# Nanobody substitutions against an ArsR family regulator

Target, a DNA-binding ArsR family transcriptional regulator from Mycobacteriales: MGRASADPPHTPSLVHPAAPDQAHLDAATGTFRMLSDPTRLHILWLLADAEADVSALIEAVGASRTAVSQHLAKLRFTGLVETRREGRRIIYRIRDGHLARLVREGLNHADHVVTGEPPHS

Starting nanobody, numbered sequentially along the chain: QVQLVETGGGLVQPGGSLRLSCTASGFTFSDSIMYWVRQAPGKGLEWLSGIDDDGEFTSYARSVKGRFTISRDNAKNTLYLQMNSLQPDDTAVYFCVKFGFDMELDEYIEYWGQGTQVTVSS

The two are predicted to dock like this:
């Protein structure tokens, strides 16, 4: 964040927020690319509410077991979800509450687009 | 049956470069996450790099970041590791690894190639 130029006398002096560096831009765009698949977004939305195993996610999403398992592997590889073993089951959860919030806000925005209603408070 | 065949190893002088290839068969390569792992003489296994199914995301161990580059060509069912600035400490057997997800057991299963020897020596 910085200011290099003088403003006109009647224009308030501006404090610009620090610009994101390239590492933050890369991480953020990577996250958005992962969110851009409808099945992965649905999986993440479910995980934002509660952790789940593969069988629960397949049932809720209505996609094939193969597709859900591949999406989960990619989500784990990129660090957006984590796993723990519970007996013979692998339980998936979102690692970061900011990701869960981002997913919810994206779908809140989508609801506005689909219904034409103003964003709810 | 899953087969992974590594090639491209050999003897190289310090500071040199090598490109390893891993040719895959017996599975849908373009659906798989792939890794490179090495084992130096008398040492344990060291994970080096991974790449997702379409190559969009990669990751590297700190020891090789900036010197090694993982890539894939899904049309040729081939995984690559470009290794630059090689040093004697990089001497090892290098393995191509496929991580699969066993949907009946909800478990990851590893499939390994036979490995290719890289020796960095003057």
């Amino acid at each position: 964040m910085g200011r290099a130029s003088a403003d006109p006398p009647h224009t308030p002096s501006l404090v610009h927020p620090a610009a994101p560096d390239q590492a933050h831009l890369d991480a953020a765009t990577g996250t958005f690319r992962m969110l851009s698949d409808p099945t992965r977004l649905h999986i993440l939305w479910l995980l934002a509410d509660a952790e789940a195993d593969v069988s629960a996610l397949i049932e809720a999403v209505g996609a094939s077991r193969t597709a859900v398992s591949q999406h989960l592997a990619k989500l784990r590889f990129t660090g957006l979800v984590e796993t723990r073993r519970e007996g013979r089951r692998i339980i998936y959860r979102i690692r970061d509450g900011h990701l869960a919030r981002l997913v919810r806000e994206g779908l809140n925005h989508a609801d506005h687009v689909v219904t034409g209603e103003p964003p709810h408070s | 049956q899953v087969q992974l065949v590594e090639t491209g190893g050999g003897l190289v002088q310090p500071g040199g470069s090598l490109r390893l290839s891993c040719t895959a068969s017996g599975f849908t390569f373009s659906d798989s996450i792939m890794y490179w792992v090495r084992q130096a003489p008398g040492k344990g296994l060291e994970w080096l790099s991974g790449i997702d199914d379409d190559g969009e995301f990669t990751s590297y161990a700190r020891s090789v970041k900036g010197r090694f580059t993982i890539s894939r060509d899904n049309a040729k069912n081939t995984l690559y590791l470009q290794m630059n600035s090689l040093q004697p400490d990089d001497t090892a057997v290098y393995f191509c690894v496929k991580f699969g997800f066993d949907m009946e057991l909800d478990e990851y299963i590893e499939y390994w190639g036979q490995g290719t020897q890289v020796t960095v020596s003057s």

All structures and binding effects here are computed, not measured.

1. F99E changes a binder CDR3 residue with no steady target contact. The substitution is predicted to stabilize the complex greatly and becomes the baseline. E99 forms a salt bridge with target R76, and this charge pairing likely drives the gain. Binder E56 also bridges to target K74, and binder D106 gains backbone-mediated hydrogen bonds with target R85 and I90, although binder F101 loses its packing and E107 its salt bridge.

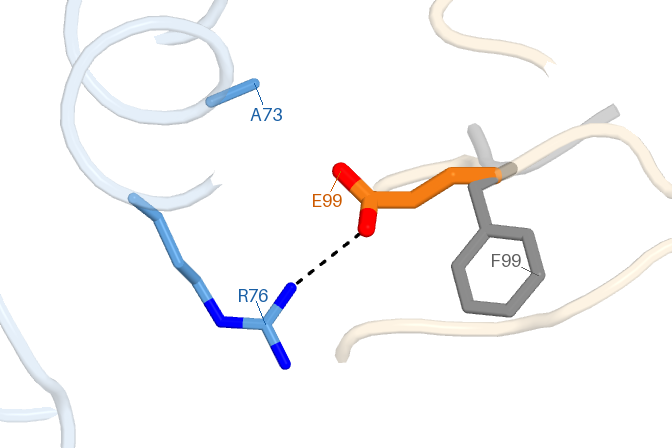
F99E beside target A73 and R76, with the old side chain gray, the new one orange and target residues blue. These views use one predicted model apiece and draw its polar contacts as dashes; the text goes by what most predictions agree on, which may be fewer bonds.

2. S32Y/M103F alters S32 in CDR1, which has no lasting contact, and M103 in CDR3, which rests against target R65. The pair is predicted to be harmful and is dropped. F103 covers target R65 and T66, while Y32 meets target Q70. Binder D31 loses its contacts with Q70, suggesting that the tyrosine displaces it.

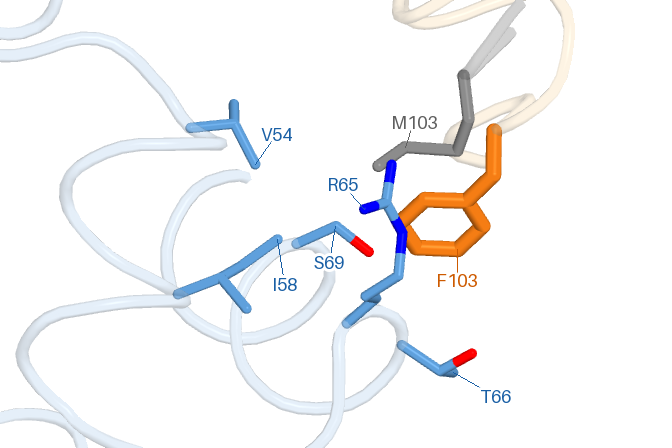
M103F among target V54, I58, R65, T66 and S69.

3. I51D/E104D replaces CDR2 and CDR3 residues that graze target F77 and R88, respectively. Strong destabilization is predicted, so the baseline stays. The mutant cannot be placed reliably on the target, leaving no contacts to interpret. A charge at the normally inward-facing position 51 may disturb CDR2.

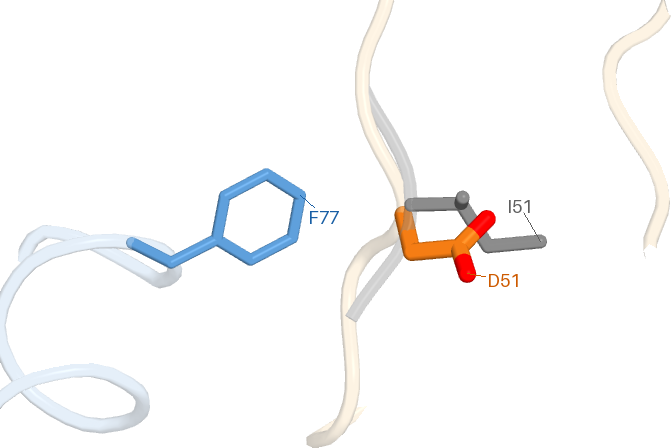
I51D near target F77, overlaid on the baseline pose.

4. E99R/D106S changes the partner of target R76, along with the CDR3 aspartate that contacts target R85, R89 and I90. This mutant is predicted to destabilize the complex and is discarded. R99 finds no steady partner, and S106 only brushes target R88. Repulsion from R76 and the lost hydrogen bonds could both contribute.

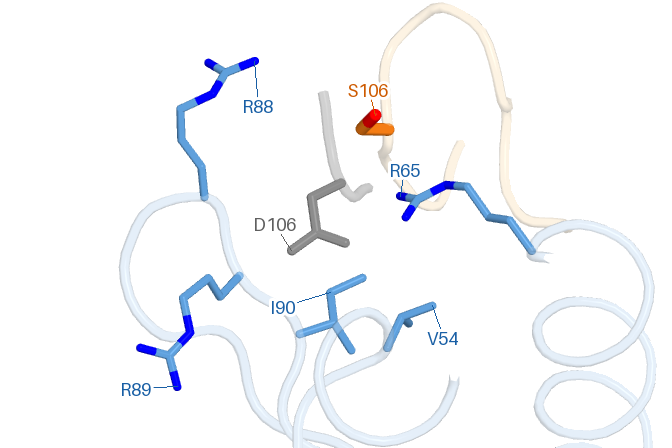
D106S with target V54, R65, R88, R89 and I90.

5. G50F/I51V changes two CDR2 residues in marginal contact with target F77. The combination is predicted to be very harmful and is not kept. No dependable binding geometry emerges. A ring replacing glycine may crowd the base of the loop, but there are no contacts to confirm this.

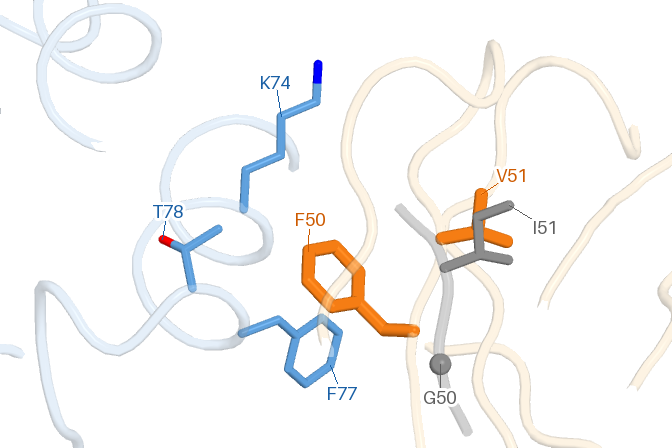
G50F/I51V near target K74, F77 and T78.

6. S59D/E107R alters a CDR2 serine that skims target F77 and a CDR3 glutamate that skims target R85 and I90. The complex is predicted to be much less stable, and the baseline holds. D59 lies against F77, R107 has no steady contact, and binder D31, E56 and D106 each lose a polar interaction. An acid may be poorly suited to that aromatic surface, though neither substitution is isolated.

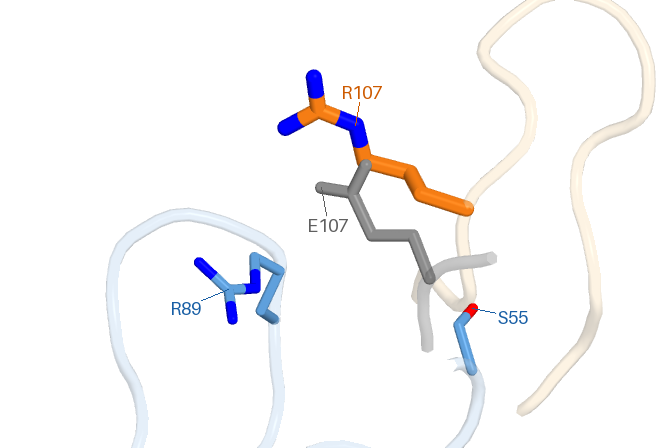
E107R near target S55 and R89, with the old binder overlaid on the new pose.

7. E107D shortens the same glutamate at the edge of target R85 and I90. It is predicted to be harmful and is set aside. D107 gains a salt bridge to R85 and packs against I90, but neighboring binder D106 loses its hydrogen bond to the I90 backbone. The new contacts may cost a more valuable one.

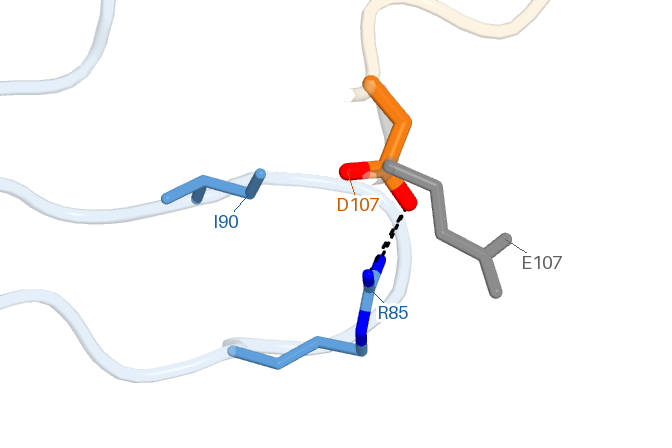
E107D beside target R85 and I90.

8. D54A removes a CDR2 carboxylate paired with target K74. The change is predicted to be harmless but brings no gain, so D54 stays. A54 makes no steady contact, and binder F57 slips off target F77. Binder D52, D53 and E56 still pair with K74, which probably makes this bridge dispensable.

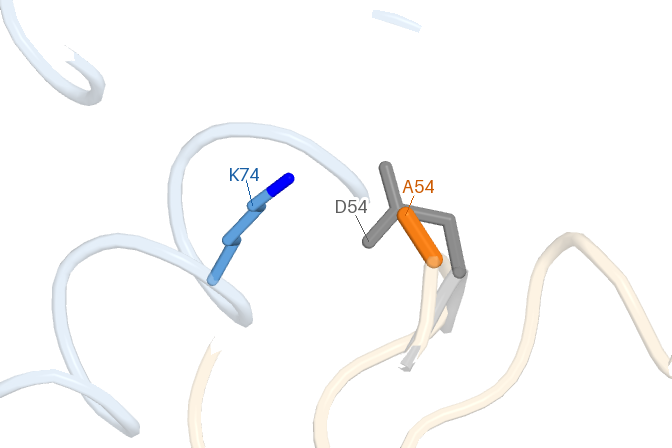
D54A beside target K74.

9. F57I/M103D replaces the CDR2 ring nestled among target G30, M34, K74, F77 and T78, plus the methionine against target R65. Predicted stability falls sharply, and the baseline is retained. I57 keeps only M34, F77 and T78, while D103 touches R65 without a salt bridge. Binder D106 also loses both hydrogen bonds. Poorer filling of the helical surface is one plausible cause.

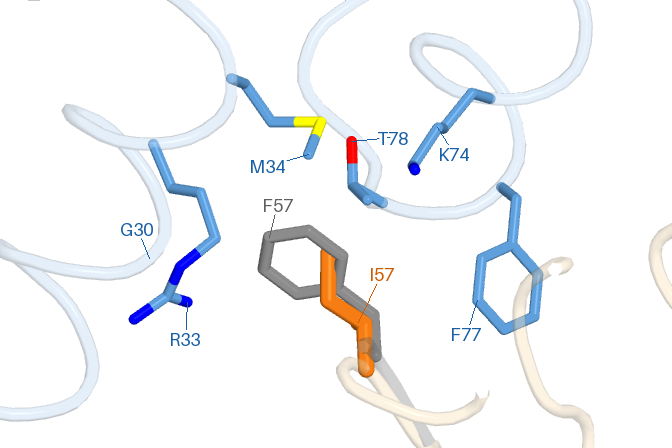
F57I among target G30, R33, M34, K74, F77 and T78.

10. D52Y/F57S changes that same ring and a CDR2 aspartate that bridges to target K74 and leans on target F77. Together they are predicted to destabilize the complex severely, and neither is kept. The mutant's position on the target is uncertain. Removing both a charge pair and broad aromatic packing probably leaves CDR2 poorly anchored.

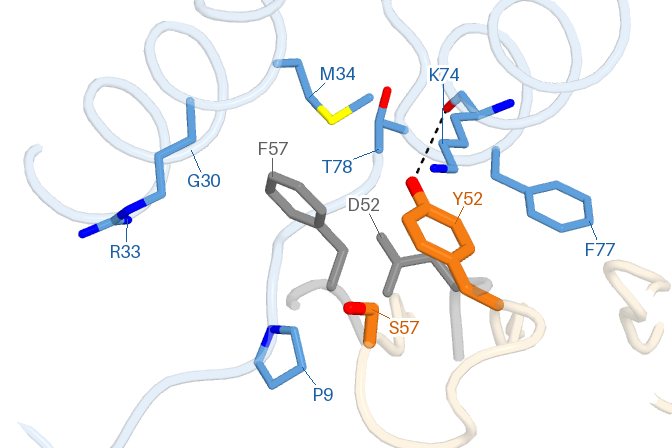
D52Y/F57S with target residues including M34, K74, F77 and T78.

11. I51W/D106Y puts aromatics in place of I51, which grazes target F77, and D106, which engages target R85, R89 and I90. The prediction is strongly harmful, leaving the baseline unchanged. No reliable pose is available to explain it, though the added bulk could distort either loop.

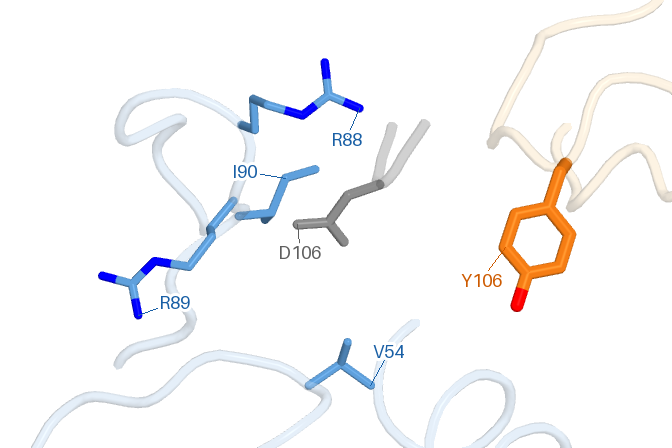
D106Y overlaid on the baseline pose, near target V54, R88, R89 and I90.

12. D54W puts a large ring in place of an aspartate bridging to target K74. The predicted effect is neutral, and the baseline stands. W54 finds no lasting partner, binder D31 leaves target Q70, and binder F57 leaves target F77. Tolerance of both alanine and tryptophan suggests that position 54 can face solvent.

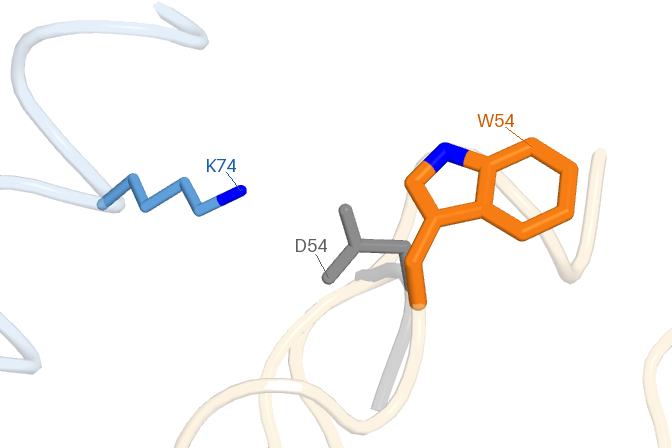
D54W beside target K74.

13. F57Y/D106N adds a hydroxyl to the ring against target G30, M34 and F77, and neutralizes the aspartate bonded to target R85 and I90. The pair is predicted to be very harmful and is dropped. Y57 keeps its packing and hydrogen-bonds to the G30 and M34 backbones, while N106 shifts to target R88. Burying a hydroxyl or losing the D106 contacts may outweigh the new bonds.

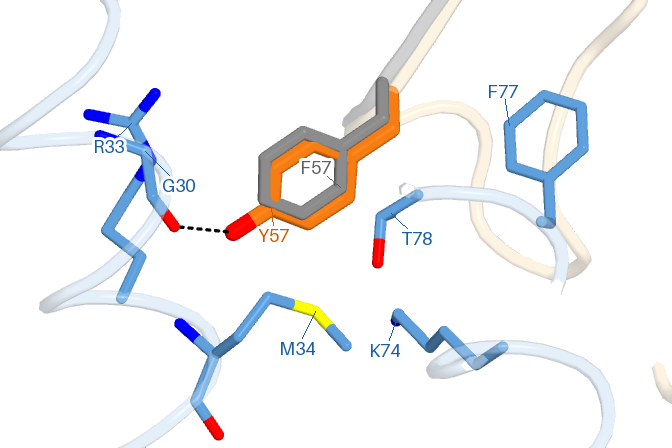
F57Y among target G30, R33, M34, K74, F77 and T78.

14. D106Y/Y108Q changes that aspartate and a CDR3 tyrosine that lies against target R76, I90 and Y92, hydrogen-bonding to the last. Destabilization is predicted, so the baseline remains. Y106 only brushes target S55 and I90, and Q108 scarcely reaches R76 and Y92. CDR3 probably loses much of its hold on the target's strands.

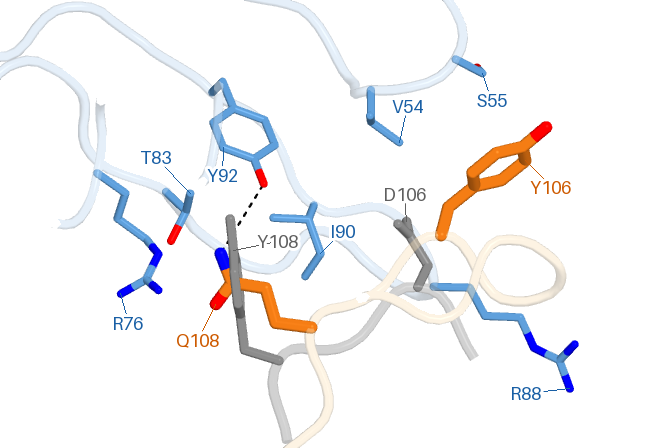
D106Y/Y108Q with target residues including S55, R76, I90 and Y92.

15. M103L swaps the methionine against target R65 for a branched side chain. It is predicted to be harmless, with no advantage, and is not adopted. L103 keeps the R65 contact, although binder E56 loses its bridge to target K74. Similar size and hydrophobicity likely explain the tolerance.

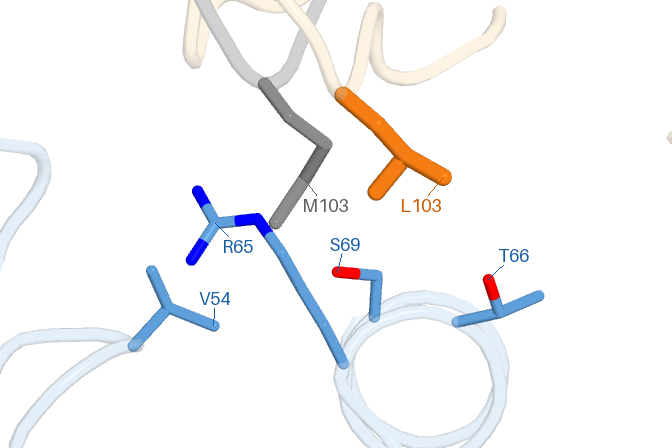
M103L near target V54, R65, T66 and S69.

16. D31N/M103F alters the CDR1 aspartate that touches and hydrogen-bonds to target Q70, and the methionine against target R65. This mutant is predicted to stabilize the complex and becomes the baseline. N31 touches Q70 without the hydrogen bond, F103 spans target R65 and S69, and binder F101 regains target V54. Broader packing may help, but M103F is also in the unfavorable mutant 2, so credit belongs to the pair.

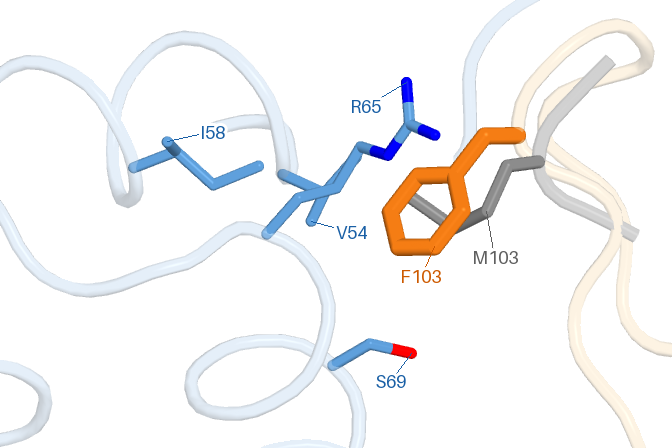
M103F among target V54, I58, R65 and S69.

17. E107K/E110Y replaces two CDR3 glutamates: E107, which bridges to target R85 in the current baseline, and E110, which has no steady contact. The pair is predicted to be helpful and is carried forward. K107 only skims target R85 and I90, and Y110 lightly touches target R76. These faint contacts do not explain the gain.

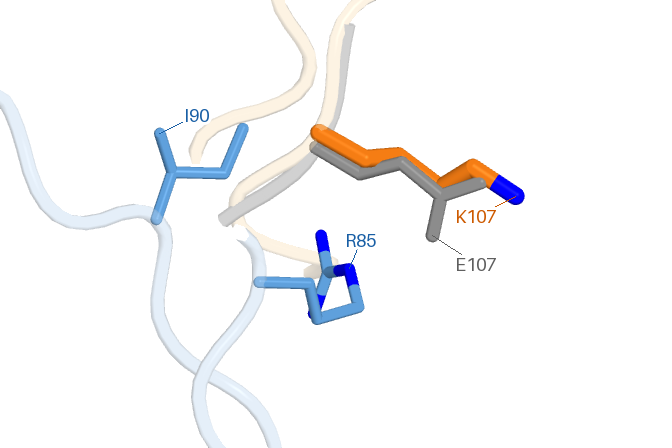
E107K beside target R85 and I90.

18. F103E/K107Y replaces the ring on target R65 and S69 and the lysine near target R85 and I90. The complex is predicted to lose stability, so both are rejected. E103 keeps only R65, while Y107 packs against R85 and I90. Binder D106 trades its contacts with target R85, R89 and I90 for a salt bridge to R65, a rearrangement that may account for the loss.

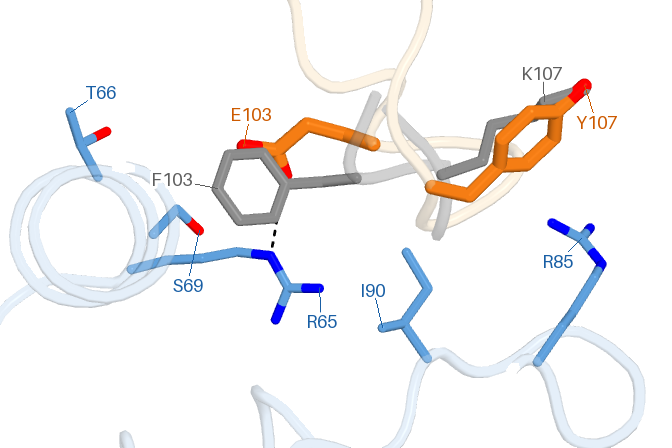
F103E/K107Y with target R65, T66, S69, R85 and I90.

The best design is D31N/F99E/M103F/E107K/E110Y, predicted to form a much more stable complex than the start, with a confidently modelled interface: QVQLVETGGGLVQPGGSLRLSCTASGFTFSNSIMYWVRQAPGKGLEWLSGIDDDGEFTSYARSVKGRFTISRDNAKNTLYLQMNSLQPDDTAVYFCVKEGFDFELDKYIYYWGQGTQVTVSS

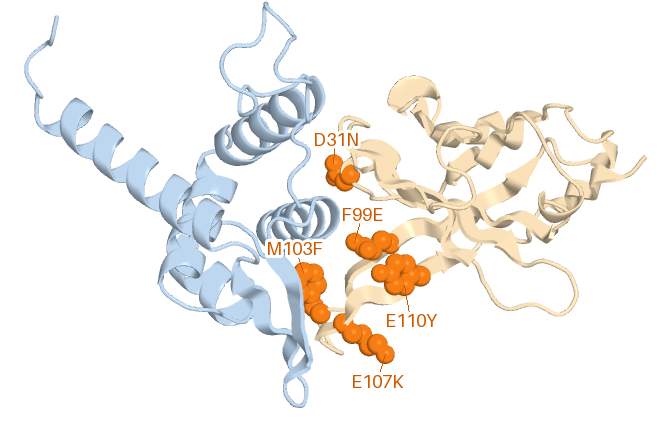
The whole final complex, with the target pale blue, the binder pale orange and side chains that differ from the start as orange spheres.

Against this target, the predictions favor well-placed acids beside aromatic packing. Binder E99, facing target R76, has the clearest support. Binder D52, D53 and D54 surround target K74, though D54 is replaceable, and binder E56 pairs with target R33. Binder I33, Y35 and F57 supply hydrophobic surface around target F77. In CDR3, the predictions favor keeping D106 and Y108 against the target's strands, and F103, in combination with N31, against target R65 and S69.

The predictions disfavor every tested mutant that alters binder I51, F57 or D106, although each carries a second substitution. They also argue against adding salt bridges or hydrogen bonds at the expense of the bond between binder D106 and the backbone of target I90.